Student: What is the starting design, and how does it sit on its target?

Tutor: It is a nanobody against a bacterial thioredoxin-like fold domain-containing protein. The structures and changes in binding described here are all predicted, not measured.

Student: Here is the target: MQIKVIGTGCDKCDKLYGNTQEALTELGIEAQLEKVEDLLEIVKLGVMTSPSLMIDGKLVVSGQVVSKDKIKKLLRP

And here is the starting nanobody: QVQLVESGGGLVQAGGSLRLSCAASGFTFSKGQFAWYRQAPGKEREWVAAIGRNPDDTKYADSVKGRFTISRDNAKNTVYLQMNSLKPEDTAVYYCYVLSDSDYWGQGTQVTVSA

The predicted pose of the binder on its target:
Amino acid sequence: MQIKVIGTGCDKCDKLYGNTQEALTELGIEAQLEKVEDLLEIVKLGVMTSPSLMIDGKLVVSGQVVSKDKIKKLLRP
Amino acid sequence: QVQLVESGGGLVQAGGSLRLSCAASGFTFSKGQFAWYRQAPGKEREWVAAIGRNPDDTKYADSVKGRFTISRDNAKNTVYLQMNSLKPEDTAVYYCYVLSDSDYWGQGTQVTVSA
């Protein structure tokens, strides 16, 4: 499972990253979690909003911070 | 307060050229990564060109590659989009975008390319 938190190191981006990390820990899911902060890479992903969350190449959160509980639901099939 | 102000839009015949400018203020310009996006009527906003903190780090959408050039002048806090060999399909509102401590958008400038 590959998860990308997209955007710069702003407060919102850090919050989304932290909430995602907590959700993974609480569900016991092993995933590759990374921050993508380089605009040239961000445009290749087709993402136009910050912060954003991408799970296995699918944009699941666009332009907002969501809670760890919401992220847990997004991680469950 | 971050501001991005686009200028240089207008009406031009196909085959012509325009240079768009994006004057930036309210943040440390050299830390900004910039892009141009465009939105034609009834279409989604699409990426056109991007430039990193290093002016040599540029990338272009396939539809504009070889015709458009993005550049930046850190002394003037301005980003440019040189648009050559313009086509009617290039008609859109062009938006300046910056990613720095957050993302910010300009209000846009209209480019109209007539046949």
């Amino acid at each position: 499972m590959q998860i990308k938190v997209i955007g710069t190191g702003c407060d919102k981006c850090d919050k989304l990253y932290g909430n995602t990390q907590e959700a993974l820990t609480e569900l016991g899911i092993e995933a590759q979690l990374e921050k993508v902060e380089d605009l040239l890479e961000i445009v290749k992903l087709g993402v136009m909003t910050s912060p954003s969350l991408m799970i296995d190449g699918k944009l699941v959160v666009s332009g907002q911070v969501v809670s760890k509980d919401k992220i847990k639901k997004l991680l469950r099939p | 307060q971050v501001q991005l102000v686009e200028s240089g839009g207008g009406l031009v015949q196909a085959g012509g050229s325009l240079r768009l400018s994006c004057a930036a203020s309210g943040f440390t310009f050299s830390k900004g990564q910039f892009a141009w996006y465009r939105q034609a009527p009834g279409k989604e906003r699409e990426w056109v060109a991007a430039i990193g903190r290093n002016p040599d780090d540029t990338k272009y959408a396939d539809s504009v590659k070889g015709r458009f050039t993005i550049s930046r002048d850190n002394a003037k806090n301005t980003v440019y989009l040189q648009m050559n060999s313009l086509k009617p399909e290039d008609t859109a509102v062009y938006y300046c975008y910056v990613l720095s401590d957050s993302d910010y958008w300009g209000q846009g400038t209209q480019v109209t390319v007539s046949a």

Tutor: Numbering runs sequentially along each chain, with no antibody scheme. The nanobody covers the target's helical Leu39, Val43 and Lys44 and the loops nearby. In CDR1, Gln33 hydrogen-bonds to the backbone of target Glu37 and Leu39. Framework Tyr37 meets target Met48, while Trp47 and CDR2's Ala50 meet Val43, and Lys59 meets Lys44. In CDR3, Tyr97 and Leu99 rest against target Leu39, Ser100 makes a backbone hydrogen bond with Thr8, and Asp103 bonds to the backbone of Ser50.

Student: The first round is D101I. Binder Asp101, in CDR3, only brushes target Thr8 and Cys10. What happens?

Tutor: The predicted effect is negative. The variant has no reliable placement on the target, so its contacts cannot explain why. Perhaps the loop prefers a polar residue here. The starting design stays.

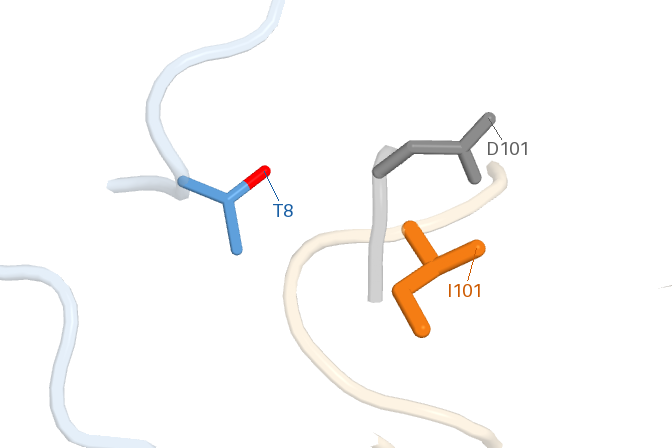
D101I laid onto the starting pose near target Thr8, with the old side chain gray, the new one orange and target residues blue. These views use one predicted model apiece and draw its polar contacts as dashes; the description keeps to bonds found in a majority of the models.

Student: What about T58W, in CDR2, where threonine grazes target Leu40?

Tutor: Predicted binding is essentially unchanged. Tryptophan also just grazes Leu40, so its large ring apparently finds little extra surface to cover. It is not kept.

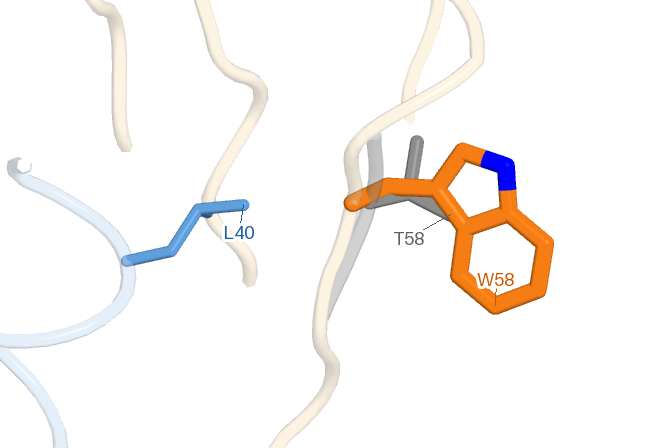
T58W beside target Leu40.

Student: I51Y is also in CDR2, and the isoleucine has only slight contact with target Leu40.

Tutor: That is predicted to be harmless, with no real gain, and Ile51 stays. Tyrosine is just as marginal to Leu40, suggesting that this side chain contributes little to the interface.

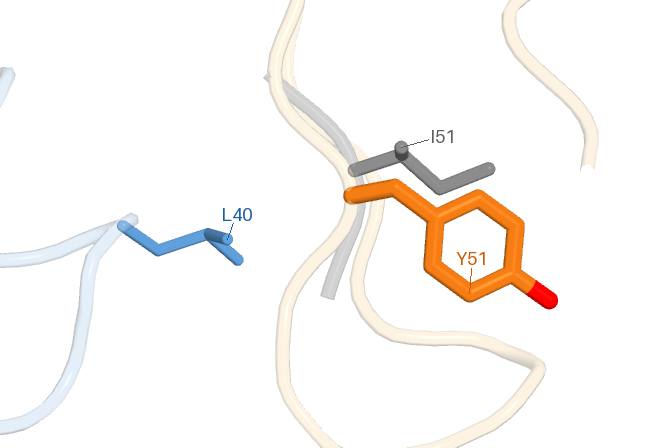
I51Y with target Leu40.

Student: Next door, G52N gives a side chain to a glycine that hardly reaches target Leu40. How does that fare?

Tutor: The modelled interface improves, and this becomes the running best. Asn52 hydrogen-bonds to target Asp38 and lies against Leu40. Its short amide can donate a bond to a carboxylate, which probably explains the gain. Elsewhere, binder Asp103 gains contact with Thr49, and Leu99 loses Leu39. Binder Lys59 now touches Leu40, but also sits close to the like charge of target Lys44.

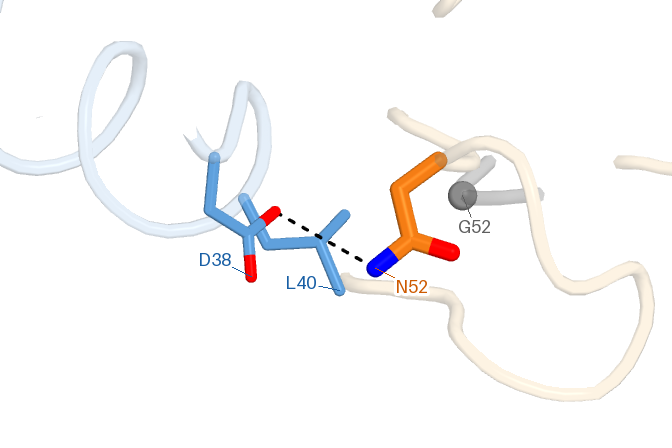
G52N with target Asp38 and Leu40.

Student: With Asn52 in place, what does S100A do? This CDR3 serine now only skims target Thr8.

Tutor: The predicted effect is neutral, so serine remains. Alanine skims Thr8 too, and the hydroxyl seems dispensable.

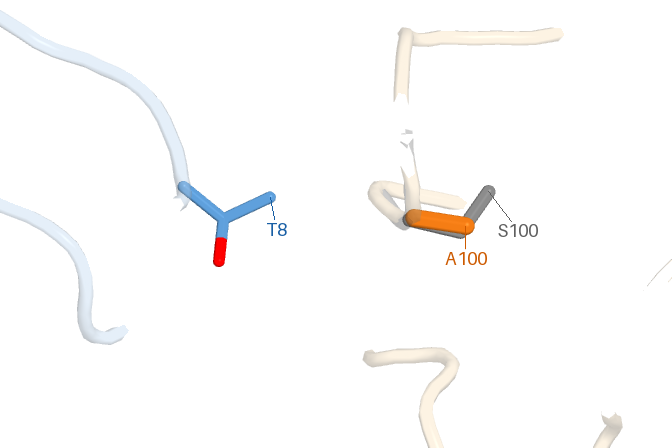
S100A near target Thr8.

Student: A35W is in CDR1, where alanine lightly touches target Leu39. What is the result?

Tutor: It is predicted to be very harmful and is dropped. No dependable complex emerges. The likely trouble is space: a bulky indole in place of a methyl group could crowd the target's helix or the binder's own neighboring side chains.

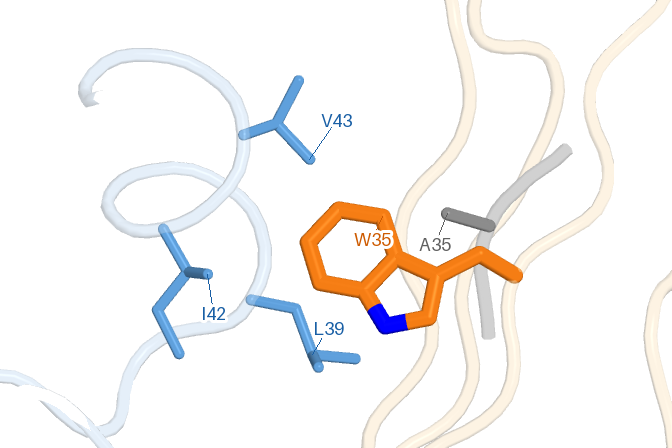
A35W with target Leu39, Ile42 and Val43.

Student: And D57E, lengthening a CDR2 acid at the fringe of target Leu40?

Tutor: Predicted binding stays about level, and Asp57 is retained. Glutamate comes near target Asp38, another negative charge. That offers no attraction, though any repulsion appears too small to matter.

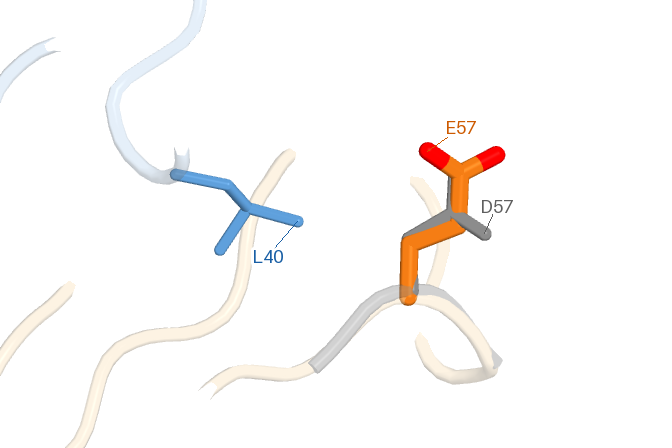
D57E near target Leu40.

Student: Then comes K59T. Binder Lys59 lies against target Leu40 and Lys44, near the latter's positive charge.

Tutor: Predicted binding is improved, and Thr59 joins Asn52 in the running best. Threonine keeps contact with both residues without bringing a charge, so relief of repulsion is a plausible reason. The framework may help too: binder Trp47 gains a hydrogen bond to the backbone of Val43, and Arg45 reaches Met48.

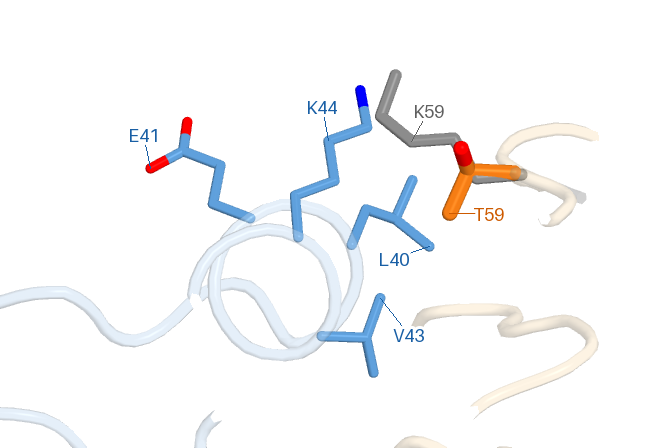
K59T with target Leu40, Glu41, Val43 and Lys44.

Student: How about A50V? The binder's Ala50 rests against target Val43.

Tutor: The modelled interface deteriorates, so alanine stays. Valine touches target Leu39 and Leu40 as well as Val43, and binder Gln33 picks up Asp38. However, binder Arg45 loses Met48, Thr59 loses Lys44, and Asp103 loses its bond to the Ser50 backbone. The branched side chain may nudge the proteins apart elsewhere, costing more than it gains locally.

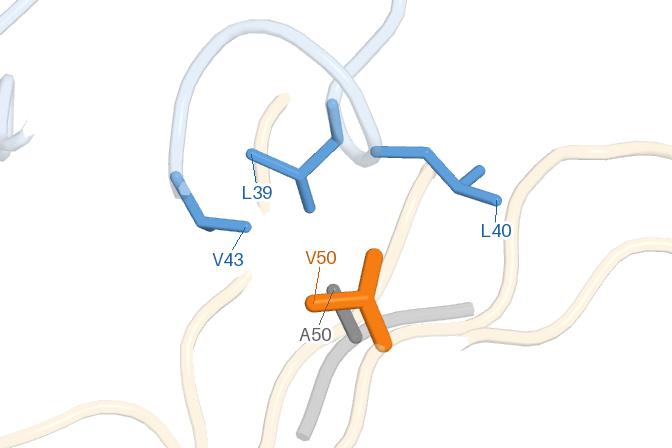
A50V with target Leu39, Leu40 and Val43.

Student: L99S changes a CDR3 leucine that currently leans on target Thr8. What follows?

Tutor: Predicted binding is much the same, and Leu99 is kept. Serine still contacts Thr8 and adds a hydrogen bond to it. Binder Asp103 also gains a bond to Ser50, while Arg45 loses Met48. Polar contact seems to roughly repay the lost hydrophobic bulk.

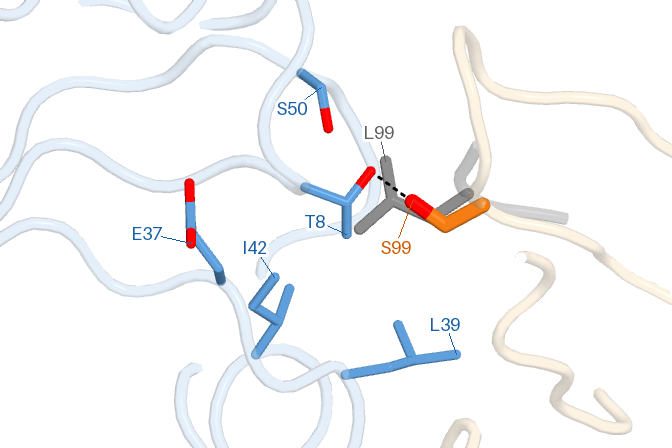
L99S with target Thr8, Glu37, Leu39, Ile42 and Ser50.

Student: What of D103V? Binder Asp103 touches target Thr49 and Ser50, and hydrogen-bonds to the Ser50 backbone.

Tutor: The predicted effect is strongly positive, making this the running best. Valine keeps the Thr49 contact and gives up Ser50. Binder Tyr97 now lies against Met48 and hydrogen-bonds to its backbone, and Ala50 reaches Leu39, although Arg45 loses Met48. Partly burying a carboxylate means stripping away its water, which is costly. A compact nonpolar group probably avoids that cost and lets Tyr97 settle in.

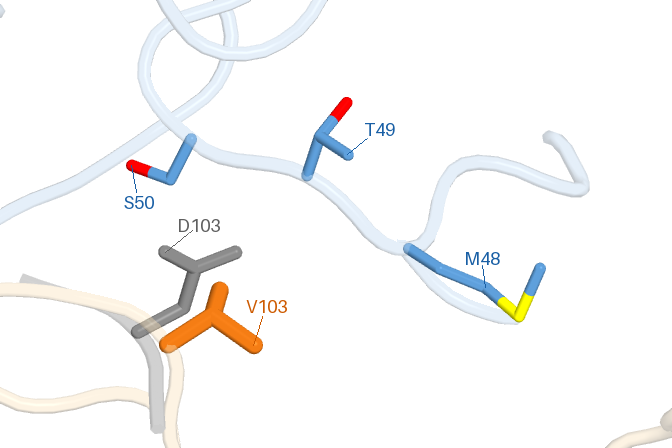
D103V with target Met48, Thr49 and Ser50.

Student: On that design, S100E puts an acid where serine is only faintly in touch with target Thr8.

Tutor: It is predicted to be neither helpful nor harmful, and is not carried forward. Glutamate's contact is equally faint. Since serine, alanine and glutamate behave alike, the side chain probably faces mostly solvent.

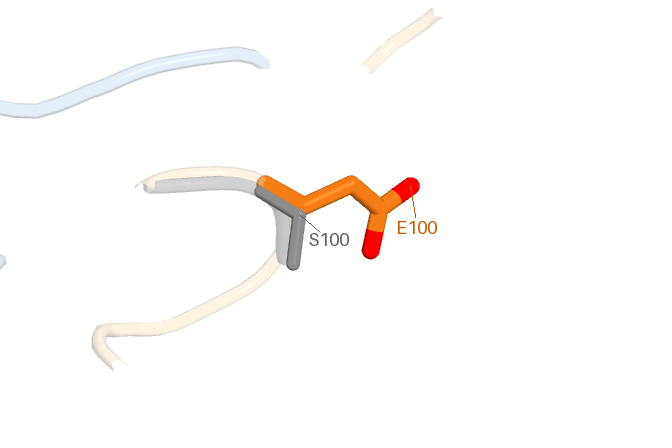
S100E, with no target residue close enough to be drawn.

Student: What does F34R do? Phe34, in CDR1, makes only glancing contact with target Leu39.

Tutor: Predicted binding is sharply reduced, with no trustworthy docking, so Phe34 stays. Its slight target contact does not explain this. The position usually points into a nanobody's core, where a charged arginine could disturb the fold supporting the binding loops.

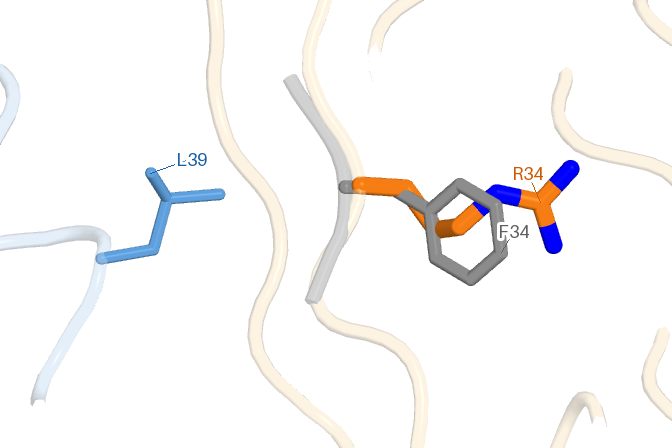
F34R with target Leu39.

Student: V103H swaps the valine that sits against target Thr49. How does histidine compare?

Tutor: The modelled interface deteriorates, and valine remains. Histidine keeps the Thr49 contact and restores a hydrogen bond to the Ser50 backbone. Both aspartate and histidine make that bond yet trail valine, which suggests that a compact, nonpolar side chain matters more here.

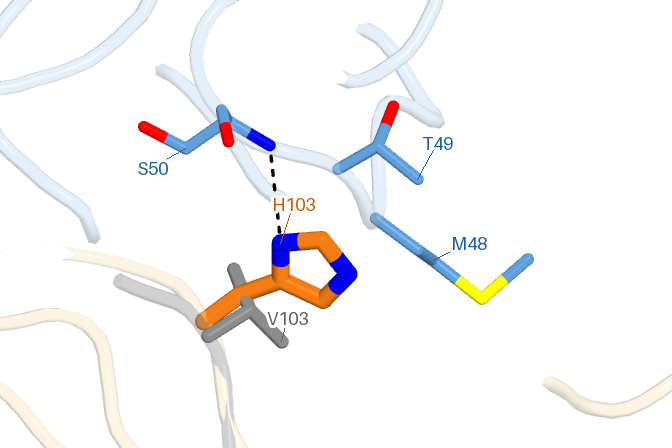
V103H with target Met48, Thr49 and Ser50.

Student: And A35F, at the alanine on the edge of target Leu39?

Tutor: The predicted effect is strongly negative, and the change is discarded. As with tryptophan, the binder finds no convincing position. The two results together suggest there is no room for an aromatic ring.

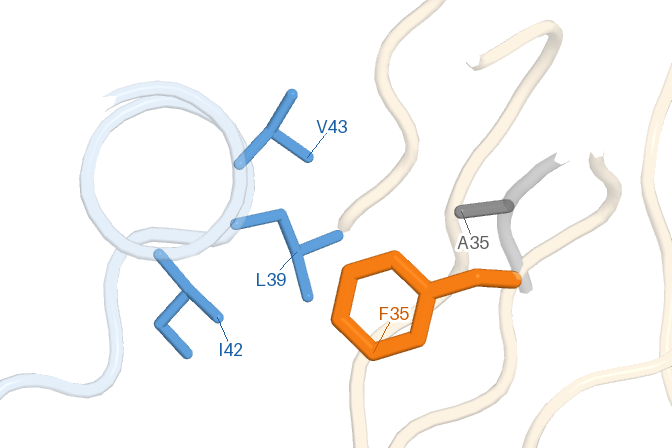
A35F with target Leu39, Ile42 and Val43.

Student: What about Y97T? Binder Tyr97 contacts target Leu39 and Met48, and hydrogen-bonds to the Met48 backbone.

Tutor: Predicted binding is greatly reduced, and tyrosine stays. The modelled arrangement becomes too uncertain to read. Threonine has a hydroxyl too, but is probably too short to reach that backbone or replace the ring between the hydrophobic residues.

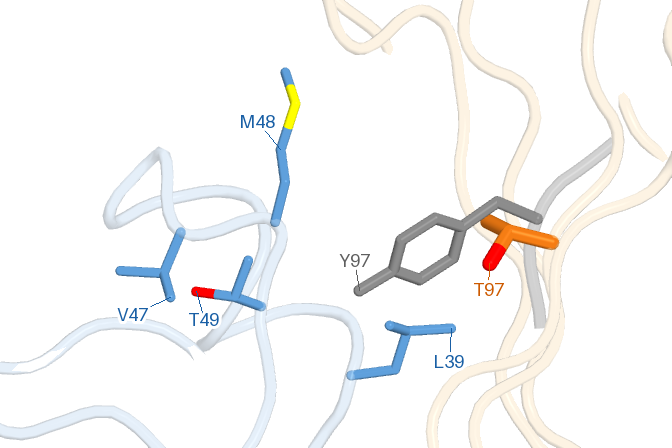
Y97T with target Leu39, Val47, Met48 and Thr49.

Student: Which design is best overall?

Tutor: The one carrying G52N/K59T/D103V. Its predicted binding is greatly improved over the start, and its interface is modelled with confidence.

Its sequence is: QVQLVESGGGLVQAGGSLRLSCAASGFTFSKGQFAWYRQAPGKEREWVAAINRNPDDTTYADSVKGRFTISRDNAKNTVYLQMNSLKPEDTAVYYCYVLSDSVYWGQGTQVTVSA

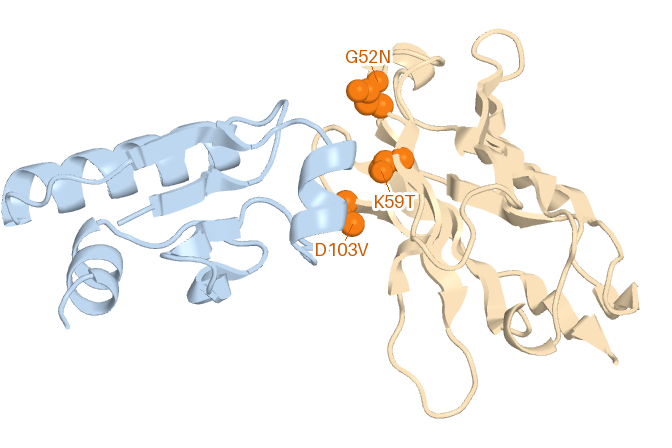
The whole final complex, with the target pale blue, the binder pale orange and the side chains that differ from the start as orange spheres.

Student: So what does this target want from a binder?

Tutor: The predictions favor nonpolar cover for target Leu39, Val43 and Met48, supported by hydrogen bonds to the backbone. Binder Tyr97 supplies both. Gln33 and Trp47 also bond to the backbone, and Tyr37 and Trp105 lie against Met48, though those four were never varied. Around them, the predictions favor a short hydrogen-bond donor at binder position 52 for target Asp38, an uncharged residue at 59 beside Lys44, and a compact hydrophobic one at 103 against Thr49.

They favor keeping alanine at binder positions 35 and 50, along with Phe34 and Asp101, while 51, 57, 58, 99 and 100 tolerate the substitutions tried without gaining. The things to avoid are aromatic bulk at 35, valine at 50, arginine at 34, isoleucine at 101, shortening Tyr97, a positive charge beside target Lys44, and a polar residue at 103 just for its hydrogen bond.